A binder for this bacterial HTH hxlR-type domain-containing protein faced a mixed chemical problem. The site combined helices rich in polar and basic side chains with strands and a loop bearing valine and proline. Covering it meant replacing the water around polar groups with suitable partners while also fitting against nonpolar ones.

Target sequence: MEPDVFDPNCGSREVLDLIADKWSALILYALRGRTLRHAELRRALGGISQKMLTQTLRTLETDGIVRRVAFPVVPPHVEYSLTALGESLSPLLTEVCRWAEDNLTDIQAARAVNAHG

Starting sequence of the 63-residue minibinder: EKLDFKDMTLTPVYNGDDALALFLTAKDENGEEVEYEFPVDGYKKDSEEFKKLYEEYKEKYLN

Folding the sequences together gives this model.
Amino acid sequence: MEPDVFDPNCGSREVLDLIADKWSALILYALRGRTLRHAELRRALGGISQKMLTQTLRTLETDGIVRRVAFPVVPPHVEYSLTALGESLSPLLTEVCRWAEDNLTDIQAARAVNAHG
Amino acid sequence: EKLDFKDMTLTPVYNGDDALALFLTAKDENGEEVEYEFPVDGYKKDSEEFKKLYEEYKEKYLN
Repeated sequence: MEPDVFDPNCGSREVLDLIADKWSALILYALRGRTLRHAELRRALGGISQKMLTQTLRTLETDGIVRRVAFPVVPPHVEYSLTALGESLSPLLTEVCRWAEDNLTDIQAARAVNAHG
Repeated sequence: EKLDFKDMTLTPVYNGDDALALFLTAKDENGEEVEYEFPVDGYKKDSEEFKKLYEEYKEKYLN
């Protein structure tokens, strides 16, 4: 069946939901060209709970976007990186993040005008 | 190699009945939070195997 994002039954809409999630976008942005541990990701993202980061990383791993490697050492540690699929998606999400940074002031100004009429 | 930190806790993270991770959380000498992730793939939340693993990590890494 040909993918069609305007078909409500097409799985591509679930992919859009994934990339529209801010934590997923920030994770891919943080992992671009890098391998990080959970604590390093949590510090880089800021404001994310341990539970939310863990669950989001697991979803991204299940979807083939993030690679998770556990090392059998003492103490054990786990590292996260992007798969080839994740690396293909990362530039798009990087540009979304940059747009958000570049246009924040304009959005805030619009909100201030529209909230007070 | 024992960690010399303060306020050490072990915190599991679950998704339904599945254990996703076990975190050792502590404070370093500067009061900054430190965190280590232990893999727990294949363990179930209420299993005797997971309870045993939890106690093993508690004994091995906590003071």

All structures and binding outcomes here were predictions, with no experimental measurements behind them. Each trial modified the best design so far, called the reference, and was compared with it.

## Trial 1: L20M/F23I

Judged against the reference, L20M/F23I diminished predicted binding. In the binder's second strand, Leu20 had rested against target Thr54, Gln55 and Arg58, and Phe23 against target His38, Gln50 and Thr54. The variant could not be placed reliably. Both replacements were hydrophobic, suggesting that shape mattered at one or both positions.

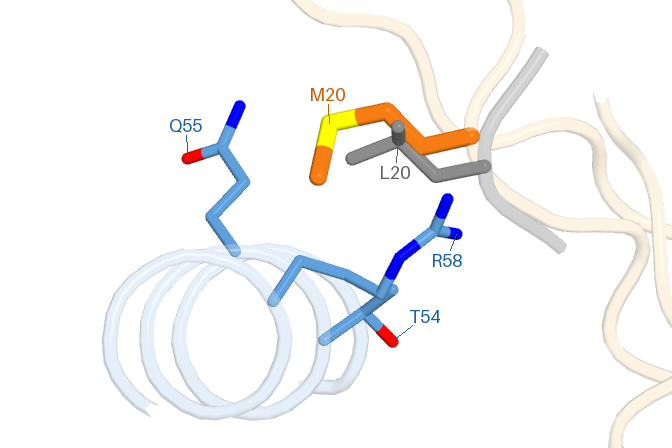
L20M beside target Thr54, Gln55 and Arg58, with the old side chain gray, the new one orange and target residues blue. Each close-up shows one of several predicted models, with close polar atoms joined by dashes; the discussion ignores those that don't recur across predictions.

## Trial 2: F23H/E35I

In the F23H/E35I variant, the binder's modelled hold was far weaker. Glu35, in its third strand, had hydrogen-bonded to target His38 and Gln50 and formed a salt bridge with Arg42. Isoleucine could supply none of these, while histidine made position 23 more polar. No dependable pose emerged, and either substitution could have been responsible.

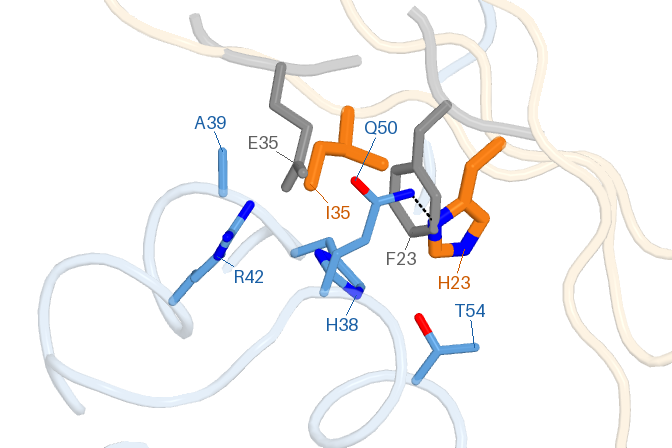
F23H/E35I with target His38, Ala39, Arg42, Gln50 and Thr54.

## Trial 3: L20Q/E37M

For L20Q/E37M, predicted affinity declined sharply. Binder Glu37, in the third strand, had lain against target His38, Val78 and Tyr80, pairing with Arg68 and hydrogen-bonding to Tyr80. Methionine removed that carboxylate, while glutamine put a polar amide where binder Leu20 had packed. The resulting binding geometry was uncertain.

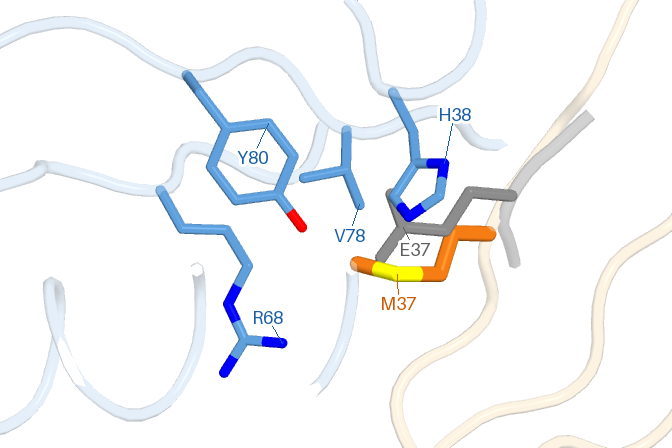
E37M with target His38, Arg68, Val78 and Tyr80.

## Trial 4: E37A

Introduced alone, E37A greatly impaired predicted binding. No reliable pose remained. Alanine lacked both the carboxylate that had engaged target Arg68 and Tyr80 and the length for glutamate's packing, so the loss probably reflected some combination of charge, hydrogen bonding and fit.

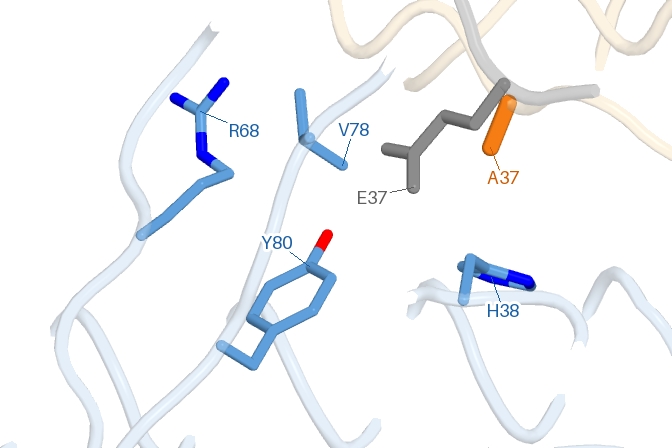
E37A with target His38, Arg68, Val78 and Tyr80.

## Trial 5: F23K/P39Y

The prediction for F23K/P39Y was much poorer binding. Pro39, in a binder loop, had nestled against target Ala70, Pro76 and Val78. Tyrosine may have been too bulky there, or lysine a poor replacement for the binder's Phe23 ring. Without a trustworthy pose, neither explanation could be preferred.

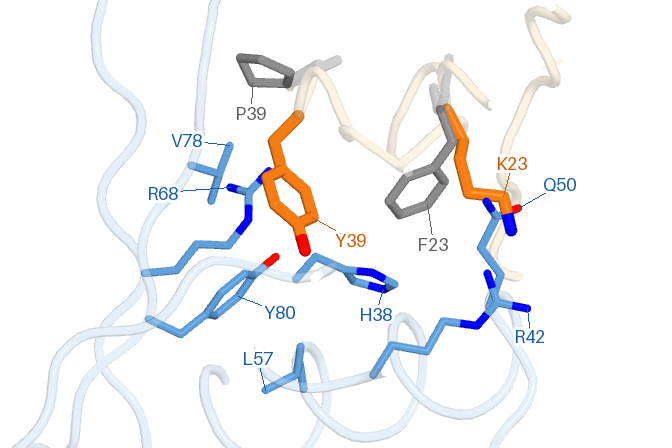
F23K/P39Y laid onto the earlier pose, with target His38, Arg42, Gln50, Leu57, Arg68, Val78 and Tyr80.

## Trial 6: E1K/T25N

The E1K/T25N variant was predicted to engage the target more strongly than the reference did. In the binder's second strand, Thr25 had only grazed target Gln50, whereas Asn25 hydrogen-bonded to it. Binder Glu1 had brushed target Val74 and Pro75, while Lys1 made no lasting contact. The new hydrogen bond was a plausible cause, although this pair did not isolate it. Both substitutions were carried forward.

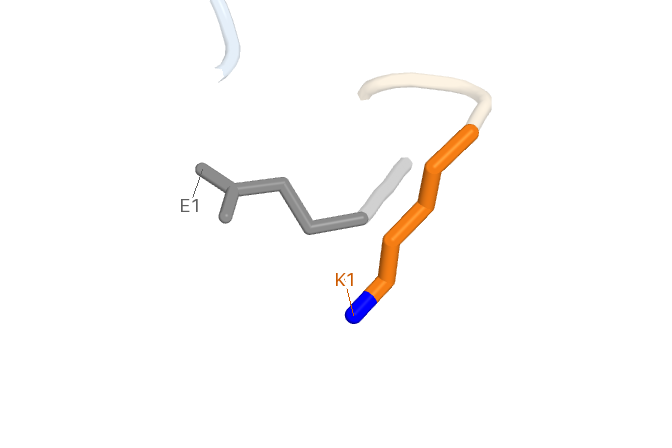
E1K, with the old binder laid onto the new pose and no target residue near enough to draw.

## Trial 7: Y14T/E35Q

Against the new reference, Y14T/E35Q conferred essentially no change in predicted binding. Position 14, in the binder's first strand, kept its hydrogen bond to target Gln55, which used the binder's backbone. Binder Gln35 still hydrogen-bonded to target His38 and Gln50 but lost the Arg42 salt bridge and a bond to the Ala39 backbone.

Binder Glu37 also lost its salt bridge to target Arg68. New contacts, including a backbone hydrogen bond from binder Val40 to target Arg58, may have compensated. The reference was retained.

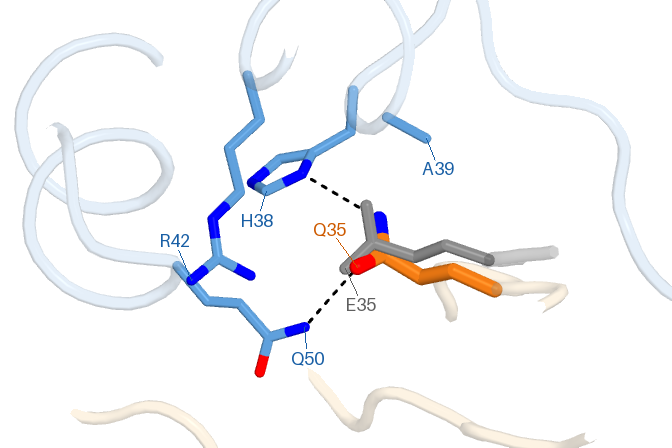
E35Q with target His38, Ala39, Arg42 and Gln50.

## Trial 8: F23S

With F23S, the binder's computed hold was far weaker. The variant found no convincing placement, probably because the small, polar serine could not replace the broad surface that phenylalanine had presented to target His38, Gln50 and Thr54.

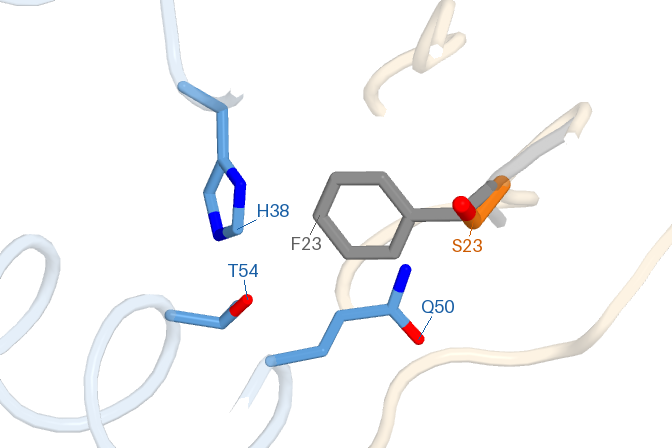
F23S laid onto the earlier pose, with target His38, Gln50 and Thr54.

## Trial 9: T11P/F23K

For T11P/F23K, expected affinity fell steeply. Binder Thr11 had made only glancing contact with target Gln50, but proline, lacking a backbone NH, could have disturbed the first strand. Lysine again replaced the binder's Phe23 ring. The pose was unresolved, and the two effects could not be separated.

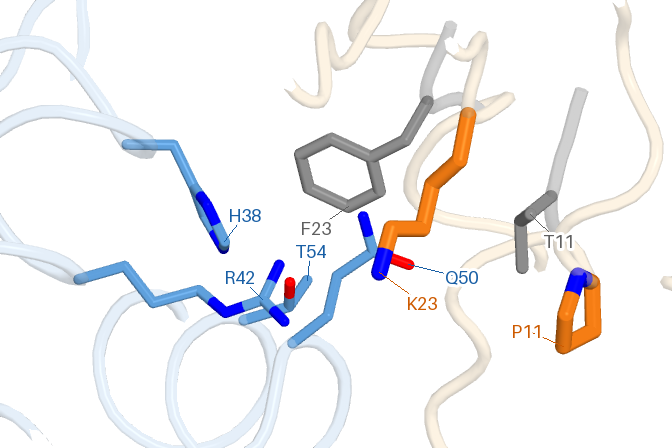
T11P/F23K laid onto the earlier pose, with target His38, Arg42, Gln50 and Thr54.

## Trial 10: E35L

When introduced into the reference, E35L impaired predicted binding. Leucine still touched target Ala39 but lost the polar interactions with His38, Arg42 and Gln50, and binder Asn25 also lost its bond to Gln50. Together with the tolerated glutamine variant, this suggested that hydrogen bonding mattered more than charge at position 35.

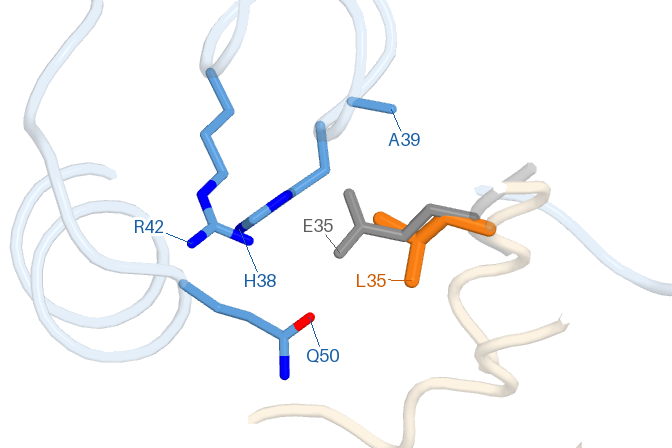
E35L with target His38, Ala39, Arg42 and Gln50.

## Trial 11: N15Q/D41Q

N15Q/D41Q gave much better predicted binding. Position 15, in the binder's first strand, skimmed target Gln55 both before and after. Binder loop residue Asp41 had formed salt bridges with target Arg58 and Arg68, whereas Gln41 only brushed Glu61 and Arg68. Elsewhere, binder Tyr36 gained hydrogen bonds to the target backbone at Pro75 and Pro76, while binder Phe23 and Phe38 lost contact with target Thr54 and Pro76, respectively.

Removing a negative charge near target Glu61 may have let the interface settle differently, but the local contacts did not explain so large a gain, and neither substitution was tested alone. Both were carried forward.

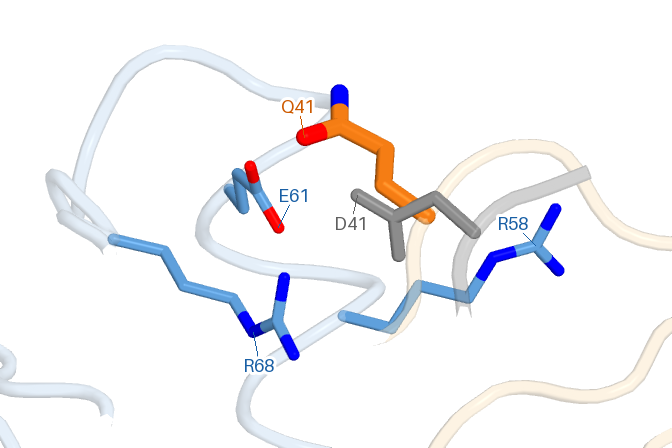
D41Q with target Arg58, Glu61 and Arg68.

## Trial 12: F23Y/Y57A

The F23Y/Y57A variant engaged the target less strongly in the model than the reference did. Binder Tyr23 preserved the ring's packing and added hydrogen bonds to target His38 and Thr54. However, Ala57 in the binder's helix lost tyrosine's contact with target Pro76, and the bonds from binder Tyr14 to target Gln55 and binder Tyr36 to target Pro75 disappeared. These losses apparently outweighed the gains, whichever substitution caused them.

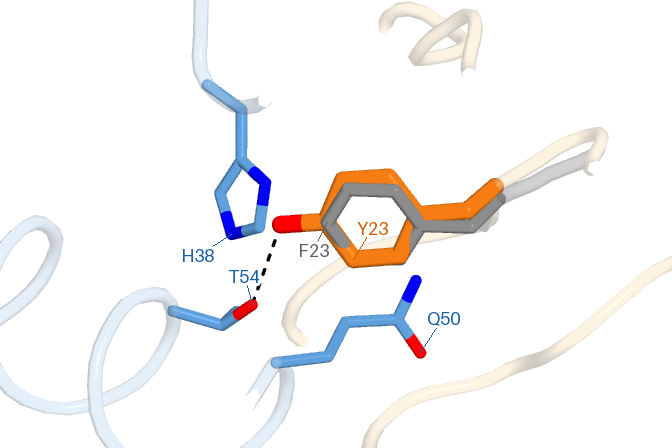
F23Y with target His38, Gln50 and Thr54.

## Trial 13: L20W

Relative to the reference, L20W greatly diminished predicted binding. Leucine had fitted against target Thr54, Gln55 and Arg58, but tryptophan made no persistent contact. Binder Val40 also lost its backbone hydrogen bond to target Arg68. The indole was probably too large to occupy leucine's place against the helix.

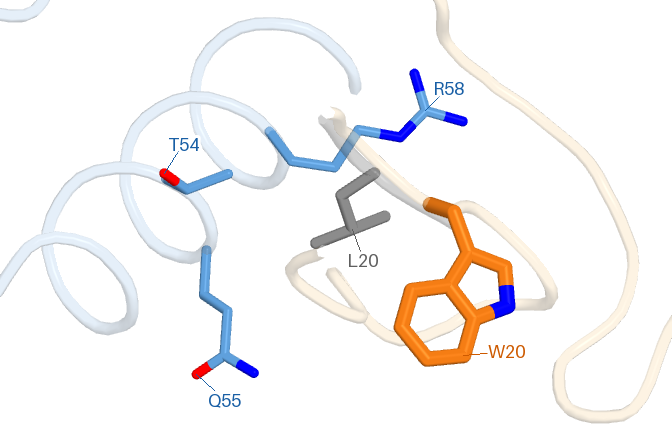
L20W with target Thr54, Gln55 and Arg58.

## Trial 14: F23P

In the F23P variant, the predicted hold was far weaker. No credible pose was obtained. Proline removed the aromatic surface that had met target His38 and Gln50, and may also have distorted the binder's second strand.

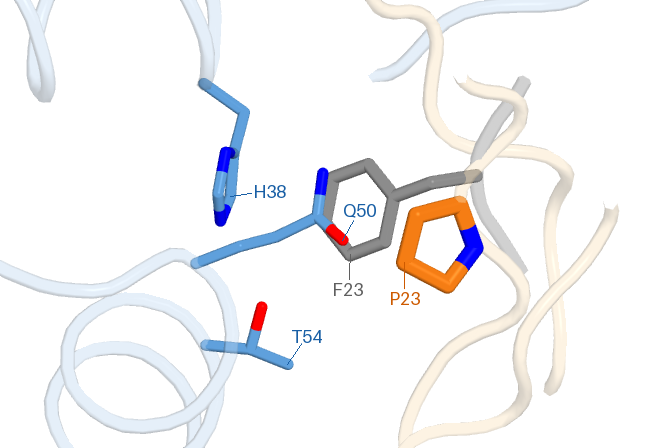
F23P with target His38, Gln50 and Thr54.

## Trial 15: F23H/Y36I

For F23H/Y36I, computed affinity declined severely. Tyr36, in the binder's third strand, had lain along target Pro75, Pro76 and His77 and hydrogen-bonded to the backbone of both prolines. Isoleucine offered neither its ring nor its hydroxyl. The complex was poorly defined, and because histidine also replaced binder Phe23, the cost of losing Tyr36 remained unknown.

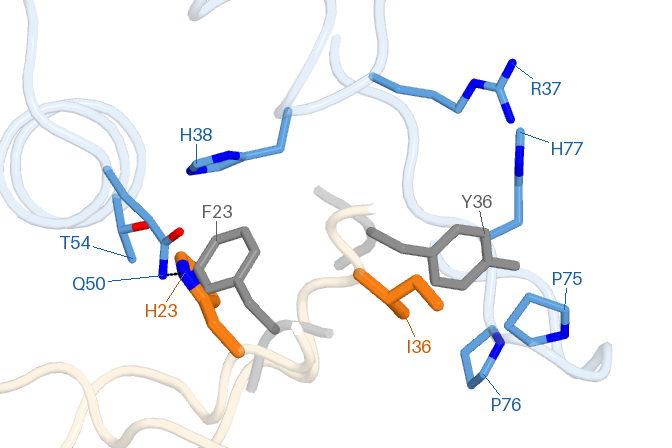
F23H/Y36I with target Arg37, His38, Gln50, Thr54, Pro75, Pro76 and His77.

## Trial 16: K1E

Introduced alone, K1E improved predicted binding. The restored binder Glu1 only grazed target Val74 and Pro75, too little to explain the gain. Elsewhere, binder Phe38 regained contact with target Pro76, binder Pro39 reached target His77, and the binder's Val40 backbone bonded to target Arg58. Glutamate may have better suited this basic site. The reversion was kept, and it suggested that T25N had supplied the benefit in trial 6.

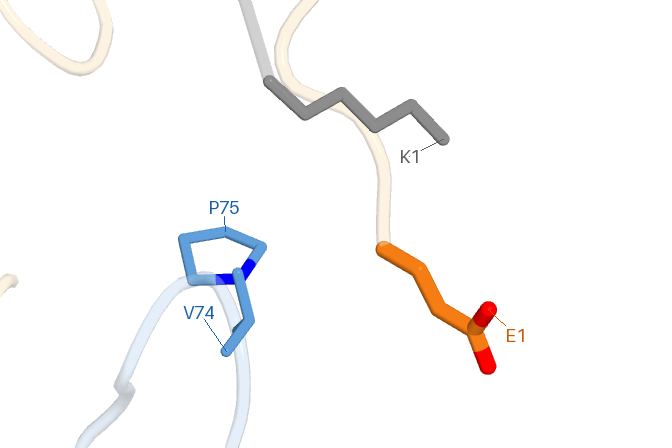
K1E with target Val74 and Pro75, the old binder laid onto the new pose.

## The resulting design

The best design came from trial 16. It carried N15Q/T25N/D41Q and was predicted to bind far better than the starting design, with a confidently modelled interface.

Final sequence: EKLDFKDMTLTPVYQGDDALALFLNAKDENGEEVEYEFPVQGYKKDSEEFKKLYEEYKEKYLN

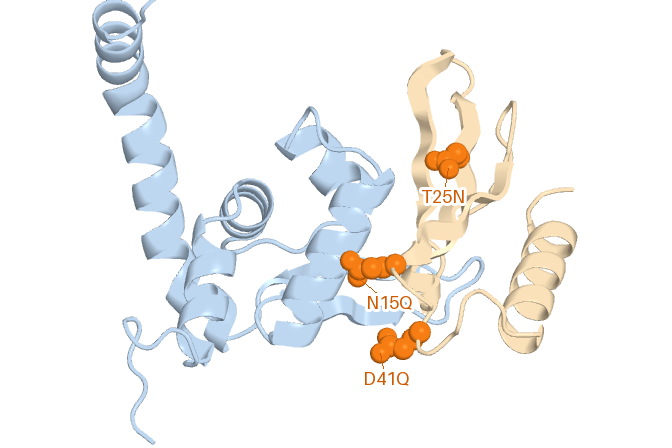
The final complex, with the target pale blue, the binder pale orange and side chains differing from the start as orange spheres.

The predictions favored a binder with leucine at position 20 against the target's helix, phenylalanine at 23 against target His38 and Gln50, and glutamate at 37 facing target Arg68 and Tyr80. Around target Gln50, they favored hydrogen-bonding partners: glutamate, or possibly glutamine, at 35 and probably asparagine at 25. Binder Tyr36, Phe38, Pro39 and Tyr61 covered the target's proline-rich loop with rings, although their individual contributions were not isolated. Glutamines at 15 and 41 were favored as a pair, and glutamate over lysine at 1.

The predictions argued against tryptophan's bulk at binder position 20, nonpolar replacements at 35 or 37, and losing the phenyl ring at 23. Extra salt bridges or hydrogen bonds at a single position did not guarantee better predicted binding, so each substitution had to be judged across the whole interface.